# Nanobody variants against an Amycolatopsis I36 peptidase inhibitor

The nanobody covered a surface of short helices, strands and loops on its target, a peptidase inhibitor family I36 protein from Amycolatopsis. This surface mixed acidic and basic side chains with polar and aromatic ones.

Target sequence: MFVMLLGTASLVAAPSTANADASCPYLRLCIWDGFNYNGAKEYLFECKLINIGEFGWSDRTKSFKNNQSPGTVATFFNWDGQKWVYLDRSVAPGFIPVVNFPIRTTDAIQVC

Starting nanobody: QVQLVESGGGLVRTGGSLRLSCAASGSTFSIVSTKWYRQAPGLQREWIATIFSDGDTYYASSVEGRFTGSRENEETVYLYLNNLEPEDTAVYYCEVRILGAKRSYWGQGTQVTVSS

The predicted pose of the binder on its target:
Amino acid sequence: MFVMLLGTASLVAAPSTANADASCPYLRLCIWDGFNYNGAKEYLFECKLINIGEFGWSDRTKSFKNNQSPGTVATFFNWDGQKWVYLDRSVAPGFIPVVNFPIRTTDAIQVC
Amino acid sequence: QVQLVESGGGLVRTGGSLRLSCAASGSTFSIVSTKWYRQAPGLQREWIATIFSDGDTYYASSVEGRFTGSRENEETVYLYLNNLEPEDTAVYYCEVRILGAKRSYWGQGTQVTVSS
Repeated sequence: MFVMLLGTASLVAAPSTANADASCPYLRLCIWDGFNYNGAKEYLFECKLINIGEFGWSDRTKSFKNNQSPGTVATFFNWDGQKWVYLDRSVAPGFIPVVNFPIRTTDAIQVC
Repeated sequence: QVQLVESGGGLVRTGGSLRLSCAASGSTFSIVSTKWYRQAPGLQREWIATIFSDGDTYYASSVEGRFTGSRENEETVYLYLNNLEPEDTAVYYCEVRILGAKRSYWGQGTQVTVSS
């Protein structure tokens, strides 16, 4: 899909931590561990509850793009040690460069 | 591979203060967040504070203005409990999320008892 390079400057000179791949392919929910689509990225596309802690992403979400088909709802959850606690939801298209506090604690996402 | 030790609980009078400590030890690790919960007998567990590794802190409304969390270093987070009231009596737990780990780590809890 598209790779959105910030400024399209020389990729060799760009700092690796600032080398944000801010693109999010259509029909994906993308999450980043930096604000403004920076840092590490994960792609989610299966329509189910995905425990992102299972691949080390708990408490890491700082920005996201819900680029699923229009109207598709992604729902974010925290595990409080006893139950899943609803945090917030995003109706596609939803591009959030700075998530609110509850979303920073996300442990699982119902992708659609 | 990570061990959590909570400490600092005890008996204190109304209006008093305590400092709770959540210390993580083990091999190489990077902490993403430390959360504090409390649970009184017969009640549901209550989230009270979150301290992220970047220094941002957030509090439940029940403790905001009285409790302050801070990261001392990469291994230790403190929770300062001020102006304590009998309703703050509970077992206090810390939960630590480590970068890349599949599960969070929980301490065994430290008892805080606030007497009239």

The covered target residues included a stretch from Gly53 to Lys62, a strand and loop from Asn78 to Lys83, and a helical patch of Phe101, Arg104 and Thr105 leading to Asp107. Numbering is sequential along each chain and follows no antibody scheme. All structures and outcomes described here were predicted by a model, and none was measured in an experiment.

## 1. S33K/G100H

In the starting nanobody, CDR1 Ser33 hydrogen-bonded to and rested against target Asp59, while CDR3 Gly100 only grazed target Gly56. The variant came out far behind in the prediction and was dropped. It could not be placed reliably on the target. Lysine may have been too long for the serine's site despite its complementary charge, or histidine may have altered the CDR3 loop.

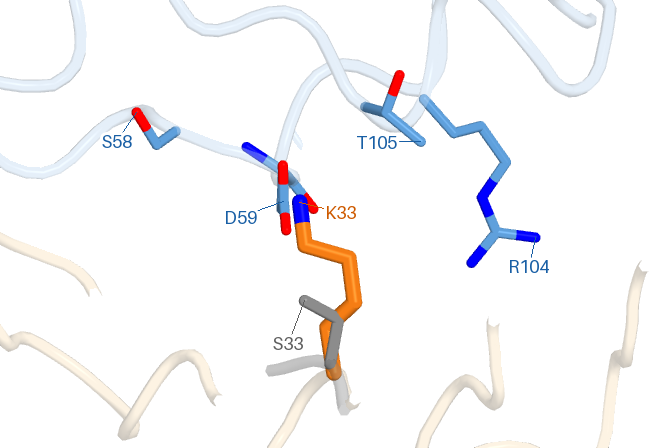
S33K laid onto the earlier pose near target Ser58, Asp59, Arg104 and Thr105, with the old side chain gray, the new one orange and target residues blue. In every panel, a dashed line is a polar contact in that particular model; the text follows the consensus of the predictions, so the two can differ.

## 2. K35Y/F52Q

CDR1 Lys35 formed a salt bridge with target Asp59, hydrogen-bonded to target Asn78 and touched target Thr105. CDR2 Phe52 lay against target Phe101 and Arg104. Replacing both was expected to hurt badly, so the starting sequence remained the working design. No dependable binding mode emerged, plausibly because a charge pair and an aromatic contact were removed together.

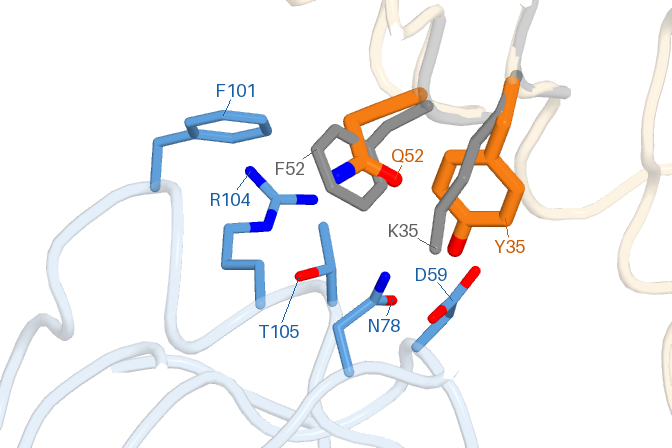
K35Y/F52Q overlaid on the earlier pose, with target Asp59, Asn78, Phe101 and Arg104.

## 3. D54G/R97T

CDR2 Asp54 made salt bridges with target Lys62 and Arg104. CDR3 Arg97 paired with target Asp107 and lay along target Ser58 and Asp59, hydrogen-bonding to the serine. The prediction put this variant far behind, with no reliable complex, and it was discarded. Both mutations removed charges that complemented the target, so either could have been responsible.

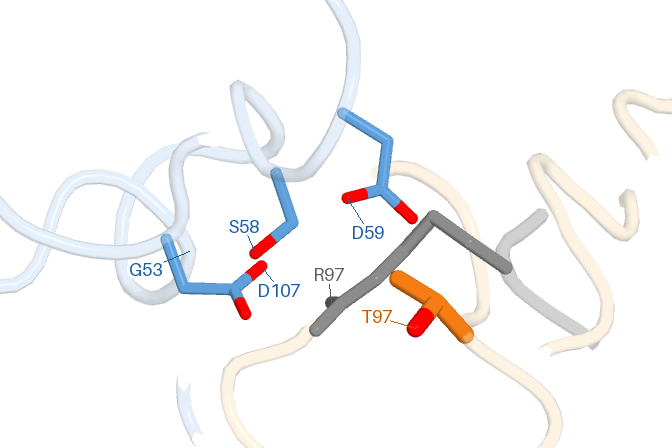
R97T beside target Gly53, Ser58, Asp59 and Asp107.

## 4. R97K/L99R

Binder Arg97 engaged target Ser58, Asp59 and Asp107, and its CDR3 neighbor Leu99 leaned on target Arg60. This pair came out ahead in the prediction and became the working design.

Binder Lys97 lost the hydrogen bond to target Ser58 but kept the packing, and it formed salt bridges with both target Asp59 and Asp107. Binder Arg99 gained a salt bridge to target Asp33, although it sat close to the like charge of target Arg60. The added pairing with acidic residues probably outweighed that repulsion, but neither mutation was tested alone.

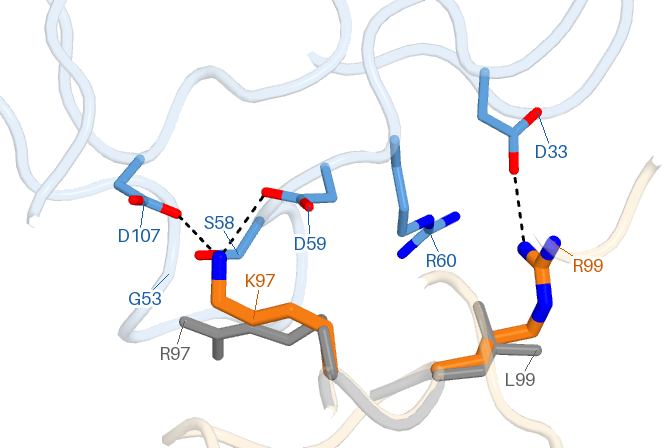
R97K/L99R among target Asp33, Ser58, Asp59, Arg60 and Asp107.

## 5. D56Y

CDR2 Asp56 formed a salt bridge with target Arg104. Tyrosine here was expected to hurt greatly and was not kept. Its ring made only glancing contact with the arginine. Aromatic rings can stack against arginine, but this single mutation suggested that the position depended on a negative charge.

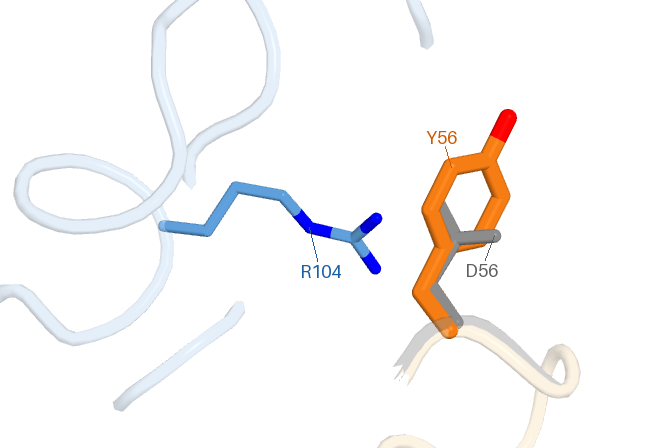
D56Y next to target Arg104.

## 6. F52Y/D54T

Binder Phe52 contacted target Phe101 and Arg104, and binder Asp54 bridged target Lys62 and Arg104. The variant fell far behind the working design in the prediction and was set aside. Its position on the target was uncertain. Threonine could not supply the lost charge, and the tyrosine hydroxyl may also have fitted poorly.

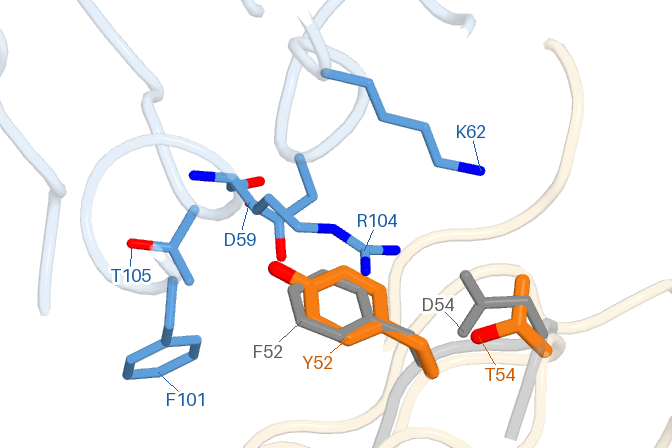
F52Y/D54T laid onto the earlier pose near target Lys62, Phe101 and Arg104.

## 7. K35Q/F52Q

Binder Lys35 reached target Asp59, Asn78 and Thr105, while binder Phe52 covered target Phe101 and Arg104. With glutamine at both positions, the nanobody came out far behind in the prediction, and neither mutation was retained. No trustworthy complex was found. Glutamine can hydrogen-bond, but it offers neither a positive charge nor a flat nonpolar face, and either loss may have mattered.

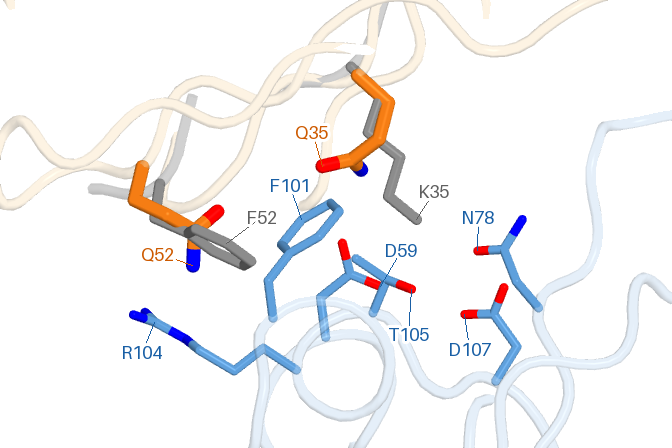
K35Q/F52Q overlaid on the earlier pose, with target Asp59, Asn78, Phe101 and Arg104.

## 8. Y58G

CDR2 Tyr58 rested against target Phe101. Removing its side chain was expected to hurt, so tyrosine stayed. Binder Gly58 scarcely reached the target ring, and elsewhere a hydrogen bond between binder Gln39 and target Gln82 disappeared. Lost aromatic packing was the likely cost, perhaps with a small shift in how the nanobody sat.

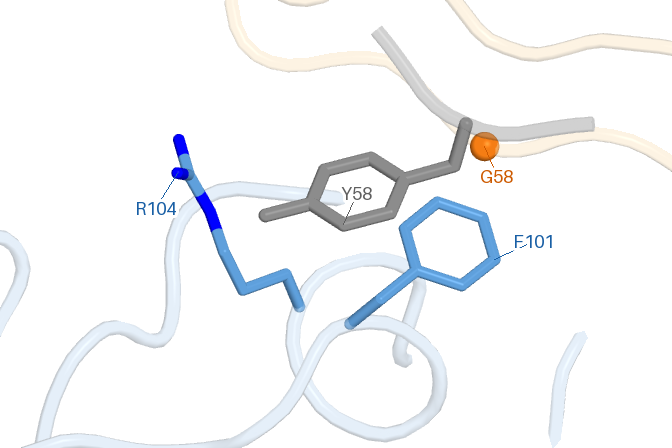
Y58G beside target Phe101 and Arg104.

## 9. Y58L/R103Y

Binder Tyr58 contacted target Phe101, whereas CDR3 Arg103 only brushed target Gly53. In the prediction this combination landed far behind, and it was dropped without a reliable placement. Branched leucine may have been a poor substitute for a flat ring, though the loss of a CDR3 charge could also have contributed.

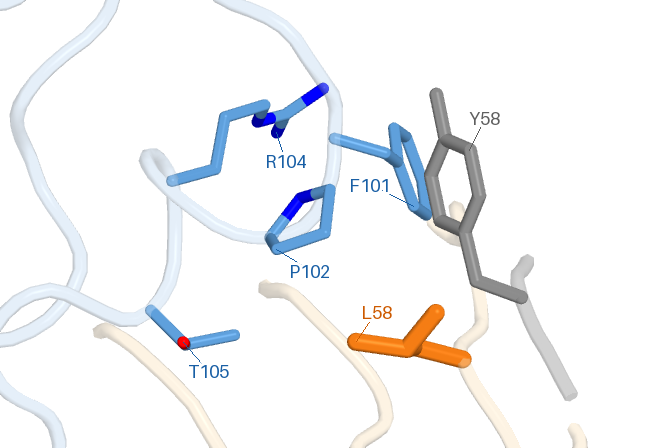
Y58L near target Phe101, Pro102, Arg104 and Thr105.

## 10. V32F/R103Y

CDR1 Val32 sat against target Asp59 and Arg60, and binder Arg103 made marginal contact with target Gly53. Introducing the two rings was expected to hurt severely, leaving the working design unchanged. The model found no convincing complex. Phenylalanine may have crowded the target loop, but R103Y was shared with variant 9 and could have harmed both.

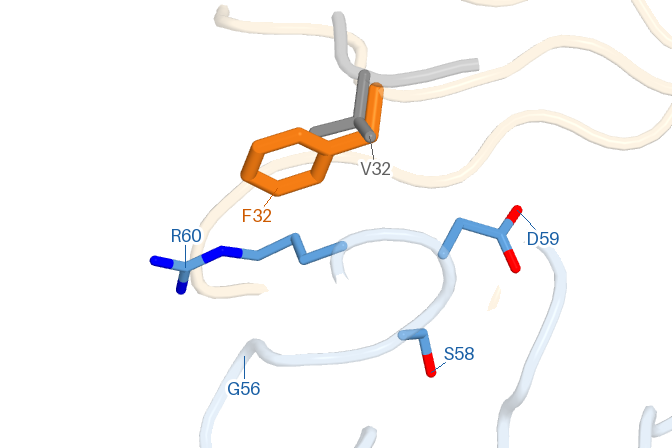
V32F beside target Gly56, Ser58, Asp59 and Arg60.

## 11. D54E/K102R

Binder Asp54 paired with target Lys62 and Arg104, and CDR3 Lys102 lay against target Glu54. These two charge-preserving mutations came out ahead in the prediction and were both carried forward.

The binder's new Glu54 kept both salt bridges, while binder Arg102 hydrogen-bonded to the backbone of the target's Glu54. The longer acid may have reached its basic partners more comfortably, or the new hydrogen bond may have helped. The variant did not separate these effects.

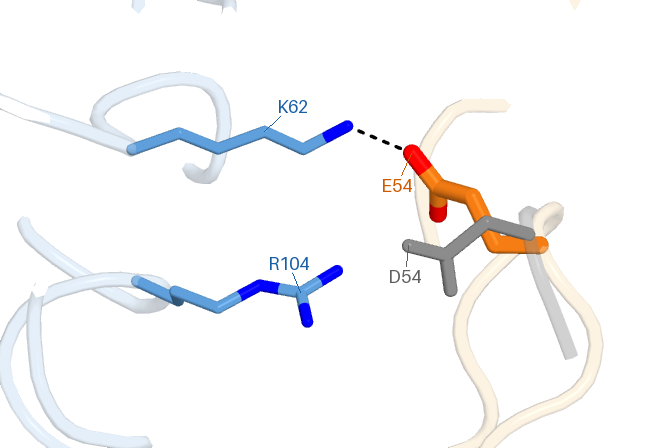
D54E with target Lys62 and Arg104.

## 12. T50Y/Y58I

CDR2 Thr50 and Tyr58 both touched target Phe101. The prediction placed the variant far behind the updated working design, and it was not adopted. Its contacts could not be established. A ring at binder position 50 evidently did not make up for the one removed at 58, and it may itself have been too bulky.

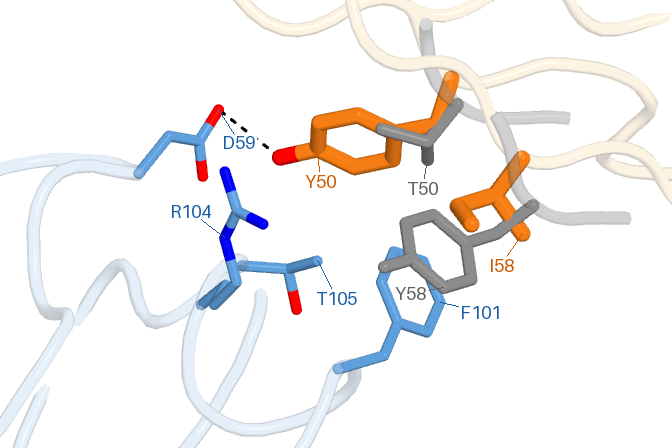
T50Y/Y58I near target Asp59, Phe101, Arg104 and Thr105.

## 13. S33G/A101W

Binder Ser33 hydrogen-bonded to target Asp59, and CDR3 Ala101 lightly touched target Gly53 and Gly56. Together the mutations were expected to hurt greatly, and both were discarded. No reliable binding mode remained. Glycine removed the hydrogen-bonding hydroxyl and tryptophan may have disturbed CDR3, so either was a plausible cause.

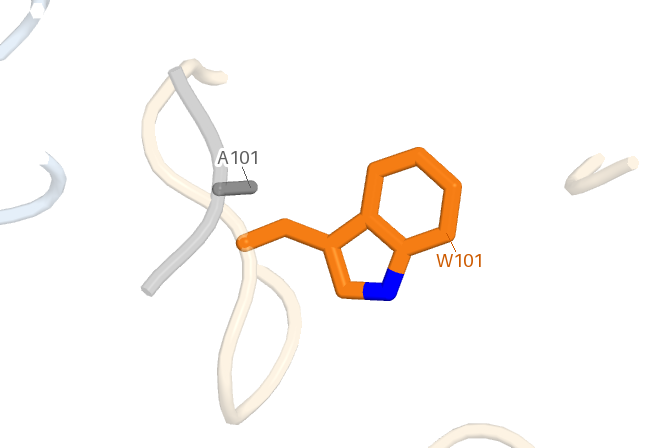
A101W laid onto the earlier pose, with no target residue near enough to be drawn.

## 14. E54D/A101G

Binder Glu54 bridged target Lys62 and Arg104, while binder Ala101 skimmed target Gly53 and Gly56. Shortening both left the variant far behind in the prediction, so the working design stood.

Binder Asp54 still made both salt bridges and binder Gly101 kept the same faint touches, so the contacts did not explain the result. Shorter reach or a more flexible CDR3 remained possible causes.

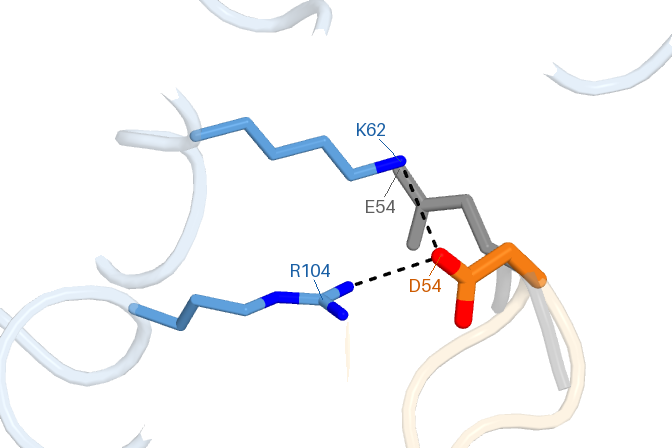
E54D with target Lys62 and Arg104, the old binder laid onto the new pose.

## 15. R102N

Binder Arg102 donated a hydrogen bond to the backbone of target Glu54. Asparagine was expected to help, and it entered the working design.

Binder Asn102 rested against target Glu54 without that bond, so the contacts gave no clear reason for the gain. A shorter, neutral side chain may have suited an already positive CDR3. The arginine's hydrogen bond appeared to be dispensable.

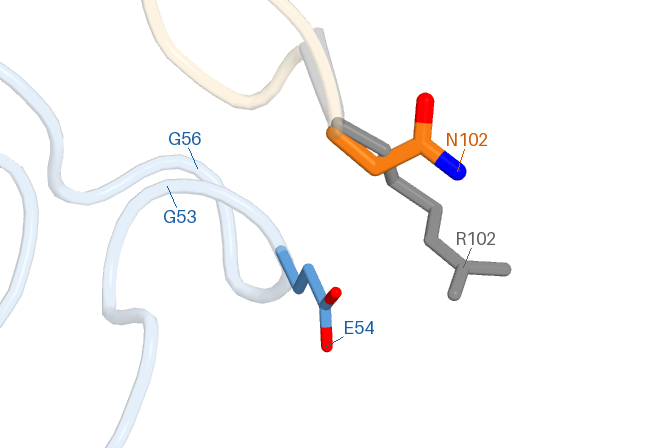
R102N beside target Gly53, Glu54 and Gly56.

## 16. Y58D

The ring of binder Tyr58 lay against target Phe101. Aspartate came out far behind in the prediction and was rejected. The variant had no dependable placement. Although target Arg104 was nearby, this position probably needed to cover a nonpolar ring, a role for which a small charged group is poorly suited. That reading agreed with the glycine variant, and the variants carrying leucine or isoleucine had also lost ground.

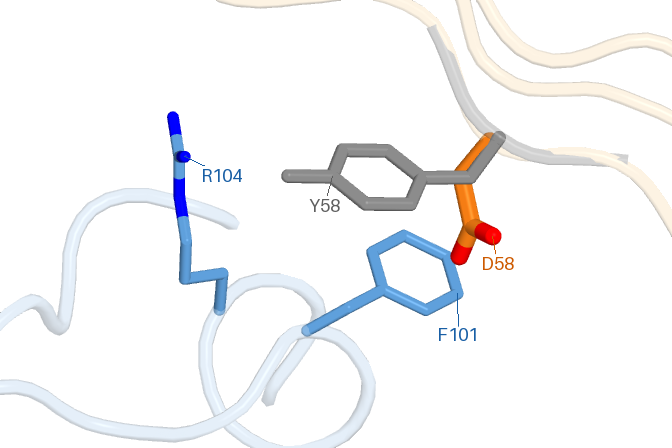
Y58D overlaid on the earlier pose near target Phe101 and Arg104.

## 17. F52Y

Binder Phe52 packed against both target Phe101 and Arg104. Adding a hydroxyl to it was expected to hurt badly, and phenylalanine was retained. Binder Tyr52 still touched the arginine but lost contact with target Phe101, suggesting that the hydroxyl displaced the ring from a snug site. This mutation may therefore have contributed to the result of variant 6.

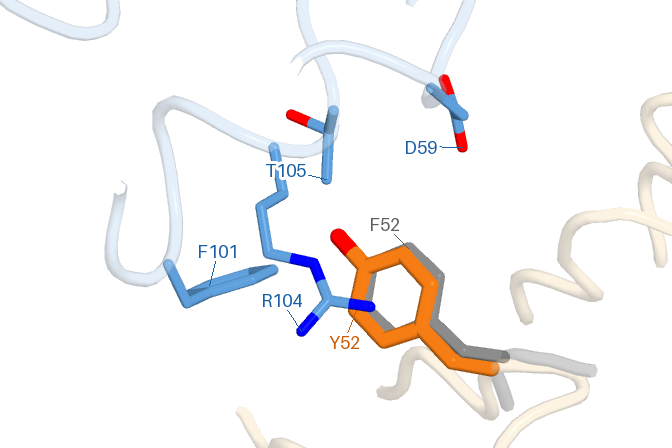
F52Y among target Asp59, Phe101, Arg104 and Thr105.

## The final design and what the target favored

The best design was variant 15, which carried D54E/R97K/L99R/K102N relative to the start. It came out far ahead of the starting nanobody in the prediction, and its interface was modelled with moderate confidence.

Final nanobody: QVQLVESGGGLVRTGGSLRLSCAASGSTFSIVSTKWYRQAPGLQREWIATIFSEGDTYYASSVEGRFTGSRENEETVYLYLNNLEPEDTAVYYCEVKIRGANRSYWGQGTQVTVSS

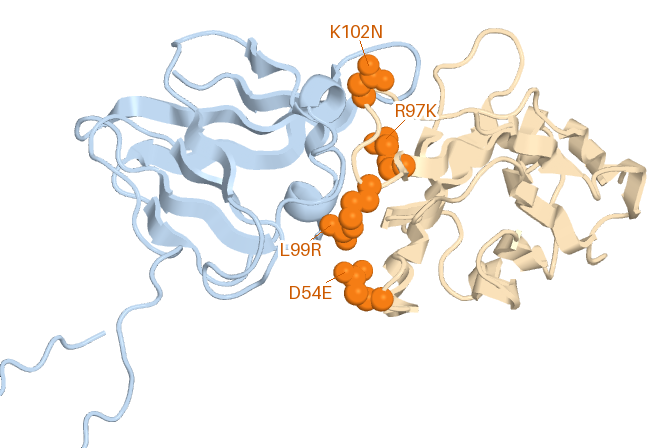
The final complex, with the target pale blue, the binder pale orange and the side chains of D54E/R97K/L99R/K102N as orange spheres.

The predictions favored close packing around target Phe101, supplied by binder Trp47, Thr50, Phe52 and Tyr58. Single mutations supported keeping phenylalanine at 52 and tyrosine at 58. Beside this cluster they favored acids, with binder Asp56 facing target Arg104 and binder Glu54 facing target Lys62 and Arg104. The preference for glutamate over aspartate at 54 rested only on paired mutations.

Opposite the target's acidic residues, the predictions favored positive charges and hydrogen-bond donors, again on evidence from pairs. Binder Ser33, Lys35 and Lys97 converged on target Asp59, with the last also reaching target Asp107, and binder Arg99 paired with target Asp33. Small residues suited the nearby part of CDR3, where binder Asn102 was preferred to arginine and the backbone of binder Ala101 hydrogen-bonded to that of target Gly56. Binder framework residues Tyr37, Gln39, Arg45 and Trp106 contacted the target between Asn78 and Gln82 but were never varied.

The predictions argued against removing paired charges, stripping the ring from binder position 58 or adding a hydroxyl at 52. They also counselled caution with larger side chains at binder positions 32, 33, 50, 100 and 101 and with tyrosine at 103, although each was tried only alongside another mutation. Overall they favored keeping the aromatic cluster intact and refining the charged and polar residues around it.